Designing a minibinder against a diguanylate cyclase

The chosen site on this diguanylate cyclase from Shewanella septentrionalis mixes acidic and basic side chains with exposed nonpolar ones. A binder must cover the greasy parts without stranding a charge away from water or a partner. All structures and outcomes here are computed predictions, not measurements.

The target sequence is MVLLCALLWEVNRLYVATQRANESLYQQSFKDTLTGLFNRRYLESQLAIHIDHAKRHKEPLCLLVLDVDHFKAFNDQHGHLAGDDCLVTVAKQLEQSLYRPADFIARYGGEEFIVVLPHTDAKDGMQIAERLRLNVSAEKIEYQGQLLSVTISIGCAVLRHSEETAQSLLIAADSALYQAKAAGRNCVKVAVD

The starting binder, a minibinder of 63 residues, is MLEEIFAPYAEEMRAALEAGVSPEEFAAAFPEEFRAFKALQGGATDDEDDNFRFFYRHVALYL

The predicted pose of the binder on its target:
């Protein structure tokens, strides 16, 4: 009786410790420390999985590549601590503006975010992208008693071909994003064939 | 296409990316490819730092 209770107690203690170690490793491997969003490593692994699934089931998938407008100028004017607050605020607003459980967002680079929208065609992807853009533009960044704001530009690409890869879809969305910036920023462009 | 522009210099471009050169230094090292990139995208932005970053990023995605 006493020996069995001690063994069960020890097994439970090891189980809890193992779960805590696994959770810590997950956070270190797949999360961006500044924003708490998924990181580039998570995105690259999960995007490939979602693309393969969508191709297998002939389902639409939309990819959004987002970039903060004039971020270098923002940092030059306000300092990189204000720039970090900007990225945190943008990340929070983007995350709050994605309602569907299958949608996910990652910080891909310095001022770059990527949103994966499973089961989403070009029309619905555009509507979601516009919501994200408008919500970011309306959000205020409080820094040292000032209210600051930024906008984002968005490139949208939809999975179209059985031969498309994560690389080709990212390139298409990034080209559309560049066109959004060339068109005057604070807008969404959809990749064309 | 963009692949055709990058392919002749892929080895040099990969080496520059691995060396950690800045986007501005990268564009300076591959000026004709930078110009062709901007033209194929339908024109450049009015911020040259953005043009450097996107060229750099597109080459990195391609390679």

The binder meets the target mainly through its fifth helix, the preceding loop and the end of its fourth helix. Each round alters the best design so far, called the template. Substituted residues always belong to the binder, and the residues they touch belong to the target.

Round 1 substitutes L to A at position 61. This fifth-helix leucine rests against L170, I171 and D174, and its backbone hydrogen-bonds to Q167. What follows for predicted binding is severe impairment. No reliable bound arrangement emerges, probably because a methyl group cannot cover the nonpolar patch that leucine fills.

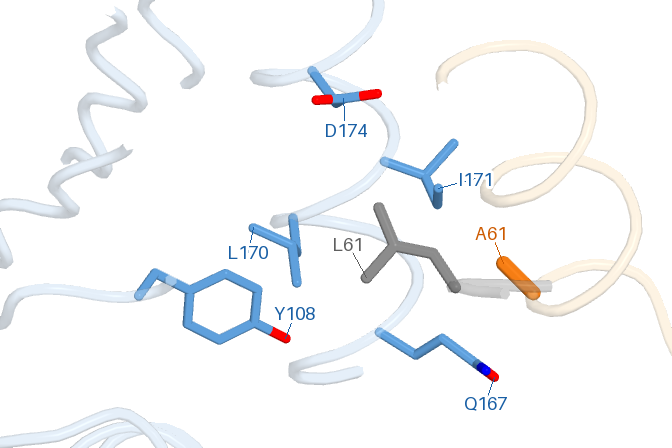
L to A at position 61 near L170, I171 and D174, with the old side chain gray, the new one orange and target residues blue. In every panel, a dashed line is a polar contact in that particular model; only those that persist from model to model count as bonds in the text.

Round 2 combines D to E at position 46 with L to H at position 61. The loop aspartate forms a salt bridge with R185, and the leucine covers L170 and I171. Predicted engagement is greatly reduced relative to the template. The model finds no convincing placement. A polar ring may suit the leucine's patch poorly, though the longer acid could also contribute.

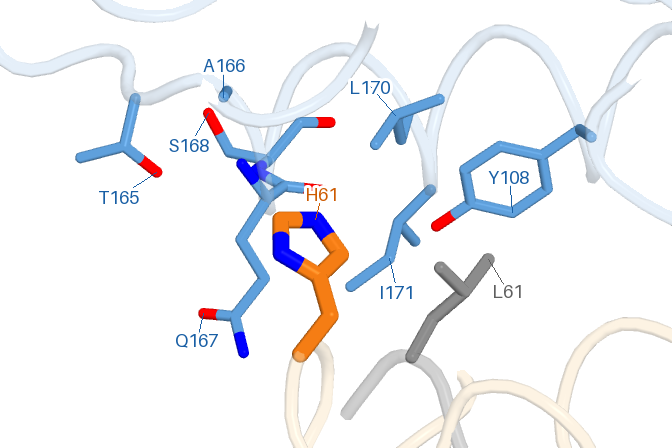
L to H at position 61, overlaid on the template's pose, near Q167, L170 and I171.

Round 3 makes D to L at position 46 and F to I at position 54. The aspartate pairs with R185, while the fifth-helix phenylalanine lies against D174, L177, Y178 and K181. The complex is likely far looser than with the template. Its geometry is uncertain. Leucine cannot form a salt bridge, and isoleucine is shorter and branches near the backbone, so either could be responsible.

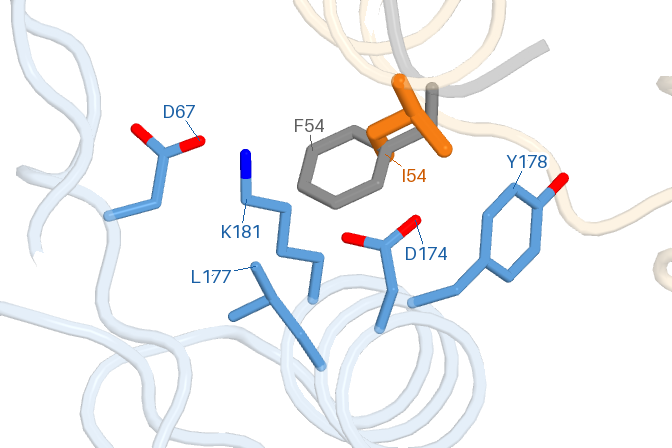
F to I at position 54, near D174, L177, Y178 and K181.

Round 4 brings D to P at position 47 and L to Y at position 61. The loop aspartate only grazes R185, and the leucine sits on L170 and I171. Were the binder to take on both, the expected result would be a large loss of binding. No dependable pose is found. Proline may constrain the loop, and tyrosine may be too bulky. Smaller, more polar and larger replacements at 61 all fare badly, suggesting a close fit for leucine, though only alanine is tested alone.

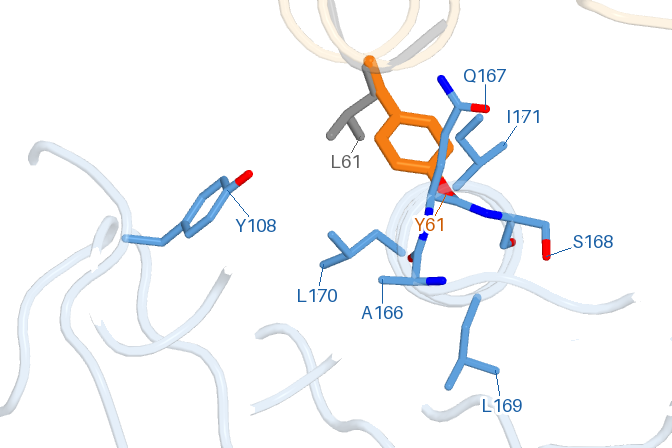
L to Y at position 61, overlaid on the template's pose, near Q167, L170 and I171.

Round 5 makes T to L at position 45 and A to E at position 60. The loop threonine touches Y178, K181 and A182, while the fifth-helix alanine has no lasting contact. With these substitutions, the binder is predicted to rank above the template, and it becomes the new one. L45 meets the same residues with more nonpolar surface, and E60 forms a salt bridge with R40. Either could explain the gain. The binder's G43 also gains a backbone hydrogen bond to Y178, while its F37 eases off Y178 and its Q41 leaves S175.

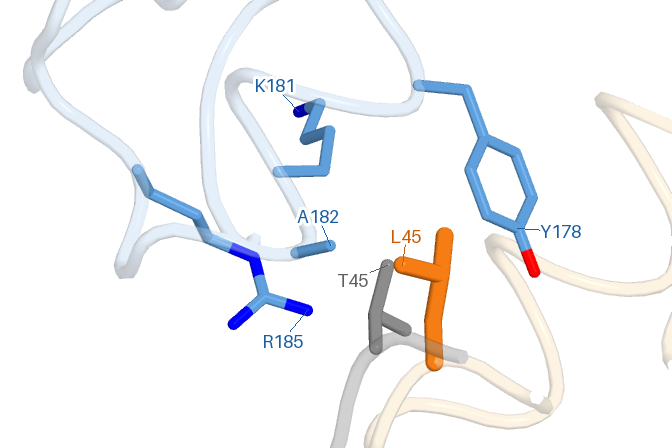
T to L at position 45, near Y178, K181 and A182.

Round 6 alters the binder by F to V at position 37, a fourth-helix residue that now only brushes Y178. Its modelled grip is greatly loosened. Valine makes no sustained contact, although the binder's D50 gains a salt bridge with K181. The contacts do not explain so large a loss; perhaps the ring supports the binder's own fold.

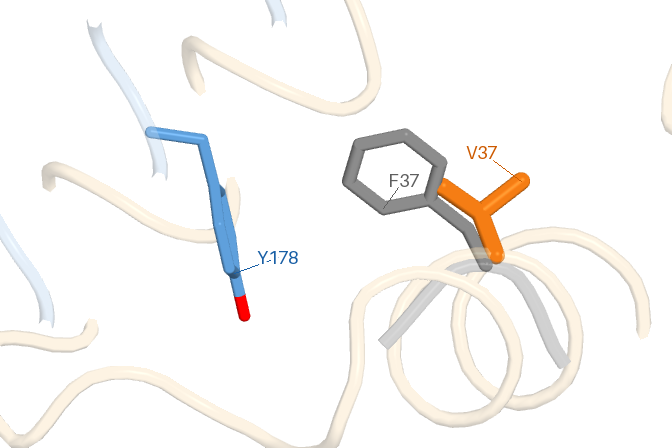
F to V at position 37, near Y178.

Round 7 makes R to P at position 53 and F to Y at position 54. The arginine forms salt bridges with D67, E111 and E112, and the phenylalanine nestles by L177 and Y178. The predicted consequence is severe impairment. The binder has no trustworthy placement. Proline removes the charge and tends to break helices, a plausible cause that leaves the tyrosine's own effect unknown.

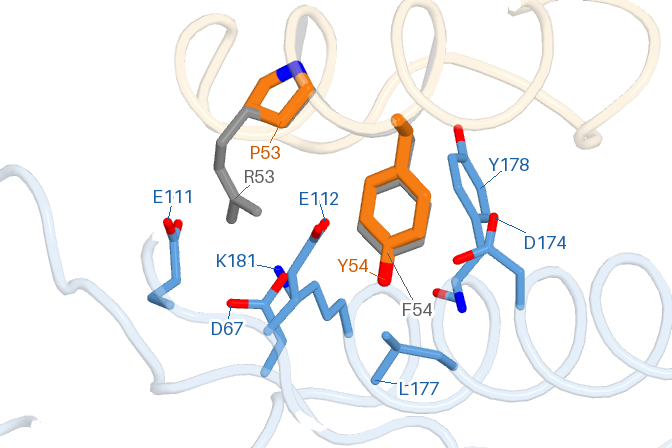
R to P at position 53 and F to Y at position 54, near D67, E111, E112, L177 and Y178.

Round 8 pairs A to F at position 44 with H to M at position 58. The loop alanine skims Y178, and the fifth-helix histidine hydrogen-bonds to D174. Computed engagement falls far below the template's. F44 still hardly reaches Y178, and M58 leans on I171 without bonding to D174. Leaving that acid without its hydrogen bond may be costly, as may a bulky ring in the loop.

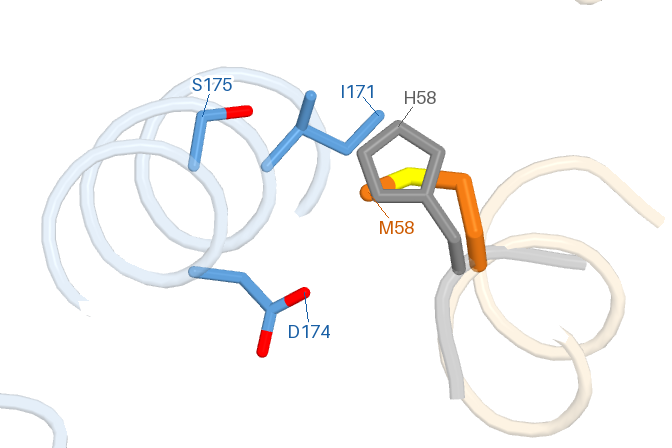
H to M at position 58, near I171, D174 and S175.

Round 9 makes D to E at position 49 and Y to F at position 62, at opposite ends of the fifth helix. The aspartate touches K72 and lies near the like-charged E111, while the tyrosine's backbone bonds to Q167. The complex is likely about as tight as with the template, which stays. E49 still touches K72 and F62 keeps the backbone bond, so these conservative substitutions seem to preserve what matters.

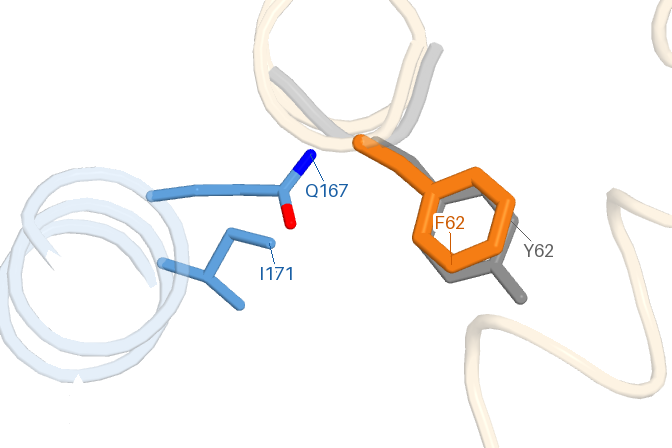
Y to F at position 62, near Q167 and I171.

Round 10 makes L to W at position 45 and R to K at position 57. The leucine covers Y178, K181 and A182, and the fifth-helix arginine bridges E112 and D174. Adopting both would bring a large predicted loss of binding. Yet both new residues keep the same partners, so the contacts offer no explanation. Tryptophan may crowd the loop, or lysine may span the acids less well than arginine's broad guanidinium group.

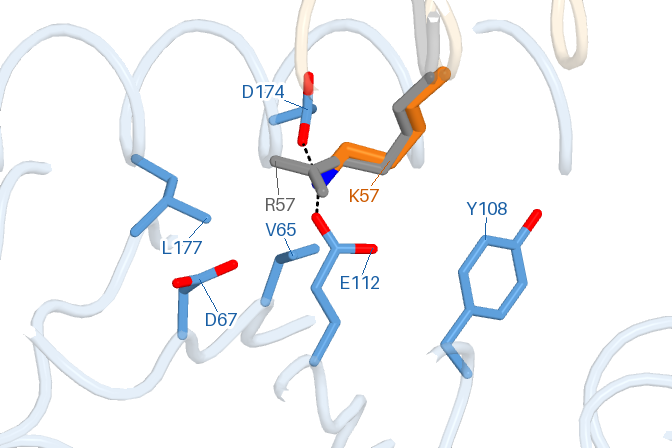
R to K at position 57, near E112 and D174.

Round 11 substitutes Q to M at position 41, where the fourth helix rests on Y178. The binder likely ranks alongside the template, which is retained. Methionine touches both Y178 and S175, suggesting that a similarly long side chain can serve without the amide.

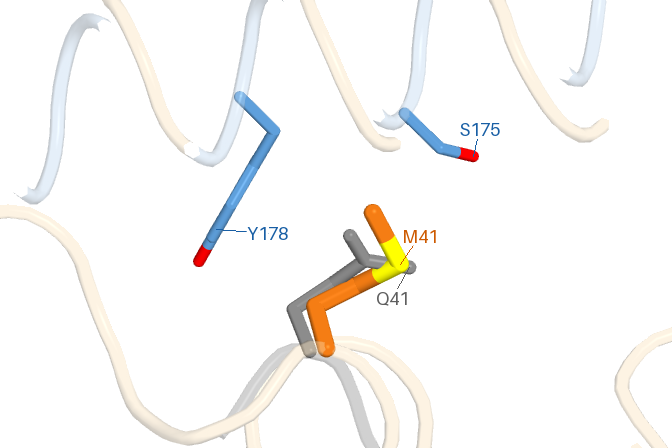
Q to M at position 41, near S175 and Y178.

Round 12 alters the loop by G to A at position 43 and D to L at position 47. The glycine's backbone bonds to Y178, and the aspartate lies at the fringe of H70 and R185. The predicted grip is much loosened. The backbone bond disappears, and L47 settles on Y178, K181 and A182, while the binder's L45 loses Y178 and K181 and its Q41 loses Y178. The loop appears to rearrange, perhaps because it needs glycine's flexibility or because the new leucine competes with the old.

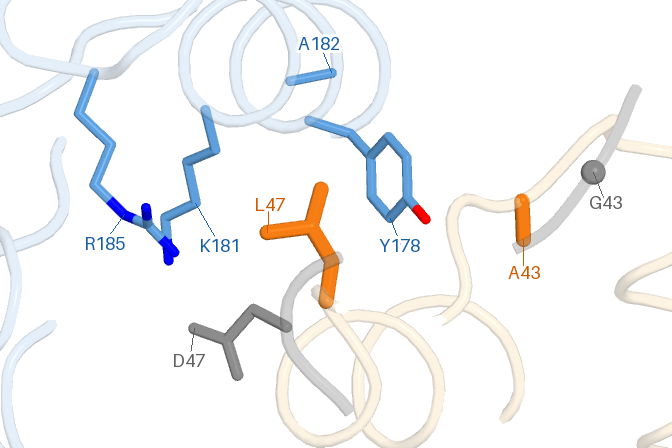
G to A at position 43 and D to L at position 47, with the template overlaid on the new pose, near Y178, K181 and A182.

Round 13 substitutes H to R at position 58, the histidine that hydrogen-bonds to D174. What follows for predicted binding is enhancement, and this design becomes the template. Arginine forms a salt bridge with D174, hydrogen-bonds to S175 and lies against I171. Methionine also reaches I171 in round 8, so the charged, hydrogen-bonding tip is the likelier source of the gain.

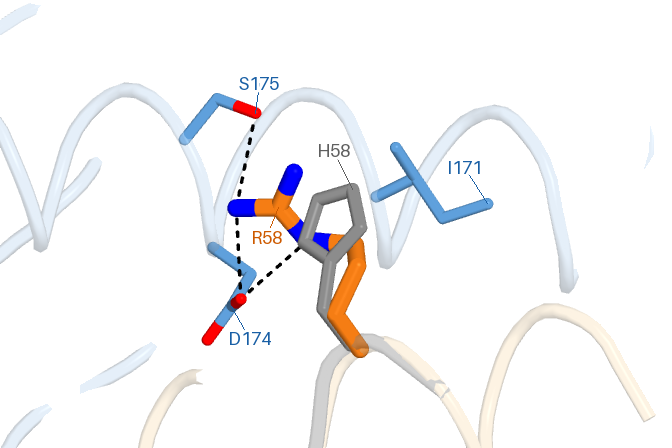
H to R at position 58, near I171, D174 and S175.

Round 14 makes Q to L at position 41 and F to A at position 54. Both old residues touch Y178, and the phenylalanine also meets D174, L177 and K181. Predicted engagement is sharply reduced relative to the template. No credible complex emerges. Since position 41 tolerates methionine, the gap left by alanine is the stronger suspect, though it is not tested alone.

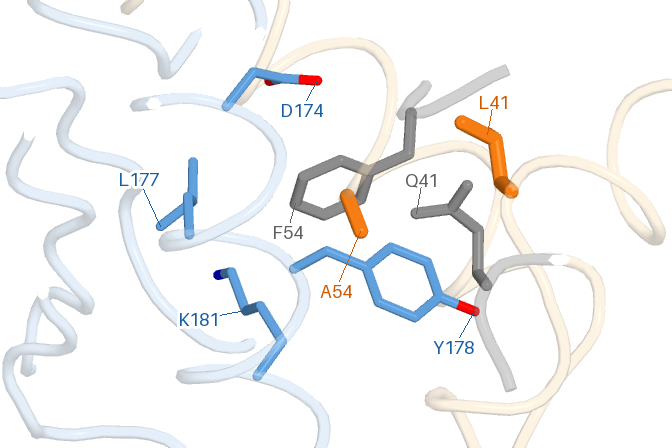
Q to L at position 41 and F to A at position 54, overlaid on the template's pose, near L177, Y178 and K181.

Round 15 substitutes Y to E at position 62. In this template, the tyrosine touches I171 as well as bonding to Q167 through its backbone. The complex is likely about as tight as before, and the template stays. Glutamate keeps the I171 contact, while the backbone bond lapses, as does the salt bridge from the binder's R53 to E112. This position near the chain's end seems permissive.

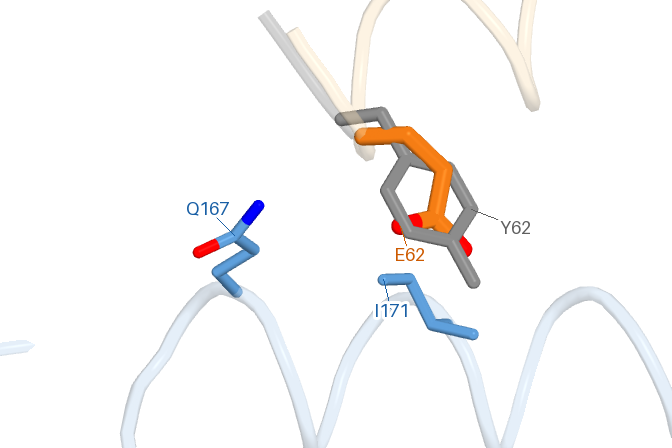
Y to E at position 62, near Q167 and I171.

Round 16 makes F to M at position 54 and Y to L at position 62. The phenylalanine sits among D174, L177, Y178 and K181, and the tyrosine meets Q167 and I171. Taking on both yields a predicted improvement in binding, and both pass into the template. M54 keeps L177, Y178 and K181 but leaves D174, and L62 keeps only I171. The binder's F37 returns to Y178, its Q41 gains a backbone hydrogen bond to Q179, and its D50 meets K181. Flexible methionine may let the surfaces settle together better, but the credit cannot be separated from the leucine's.

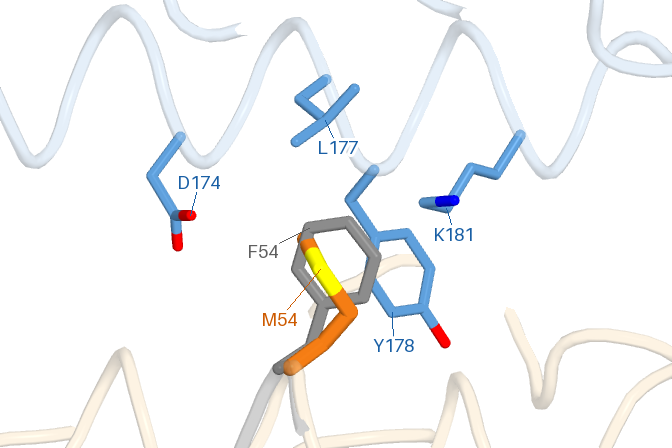
F to M at position 54, near D174, L177, Y178 and K181.

Round 17 substitutes Y to H at position 9, a loop residue with no persistent target contact. The binder likely ranks level with the template, which is kept. Histidine also stays clear of the target, which probably explains the indifference.

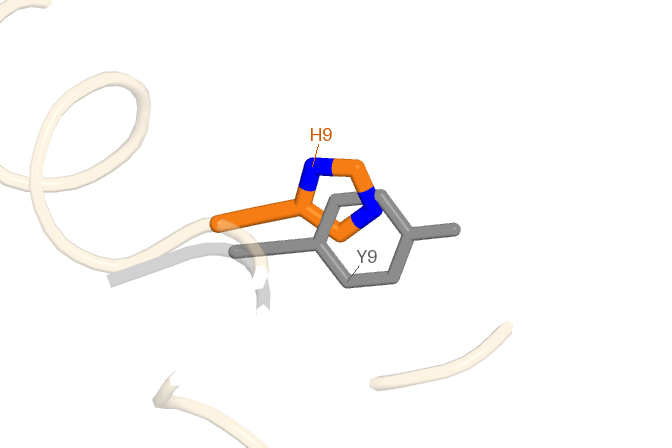
Y to H at position 9, with no target residue close enough to draw.

Round 18 alters the binder by A to G at position 44 and N to H at position 51, in the loop and fifth helix respectively. Both old residues touch Y178 only lightly. The modelled grip is greatly loosened. H51 lies against Y178 and hydrogen-bonds to it, and G44 grazes Y178 and A182. These added contacts do not explain the loss, though glycine may leave the loop too mobile.

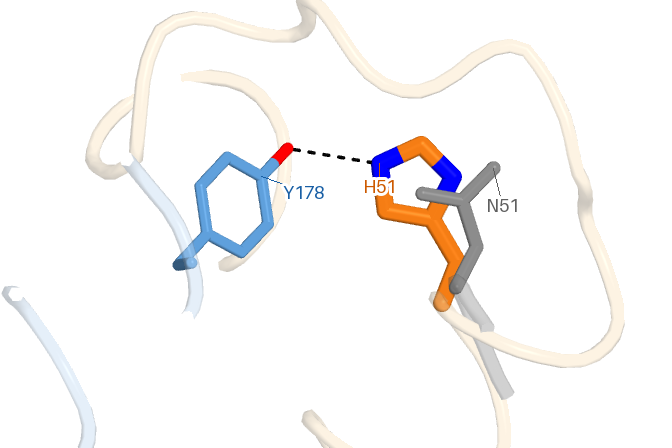
N to H at position 51, near Y178.

The best design is the template from round 16, carrying L45, M54, R58, E60 and L62. It is predicted to bind far better than the start, with a confidently modelled interface.

Its sequence is MLEEIFAPYAEEMRAALEAGVSPEEFAAAFPEEFRAFKALQGGALDDEDDNFRMFYRRVELLL

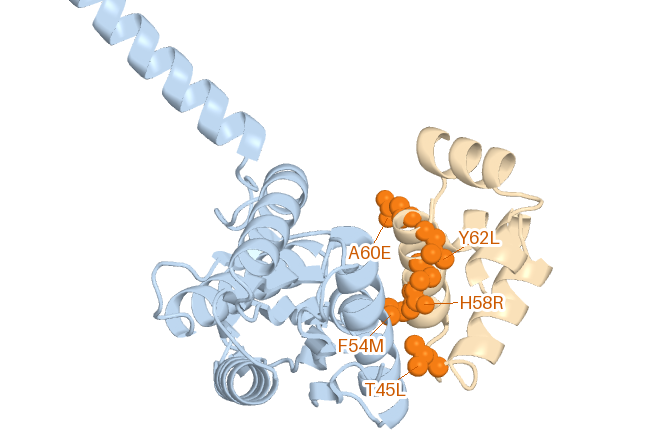
The final complex, with the target pale blue, the binder pale orange and side chains that differ from the start as orange spheres.

The predictions favor a binder that covers this target's nonpolar patches and answers its charges. Leucine at 61 suits L170 and I171, methionine at 54 suits L177 and Y178, and leucine at 45 covers Y178, K181 and A182. Arginines at 53, 57 and 58 face the acids D67, E111, E112 and D174, while the binder's D46, D50 and E60 meet the target's R185, K181 and R40. The clearest single-substitution evidence supports L61, R58 and F37. Positions 9, 41, 49 and 62 allow some latitude.

The predictions argue against shrinking 37 or 61 and, less certainly because those substitutions come in pairs, against shrinking 54, removing the hydrogen-bond donor at 58, putting proline in the fifth helix or disturbing the loop around G43. They favor side chains that fit in shape and charge over those that merely add contacts.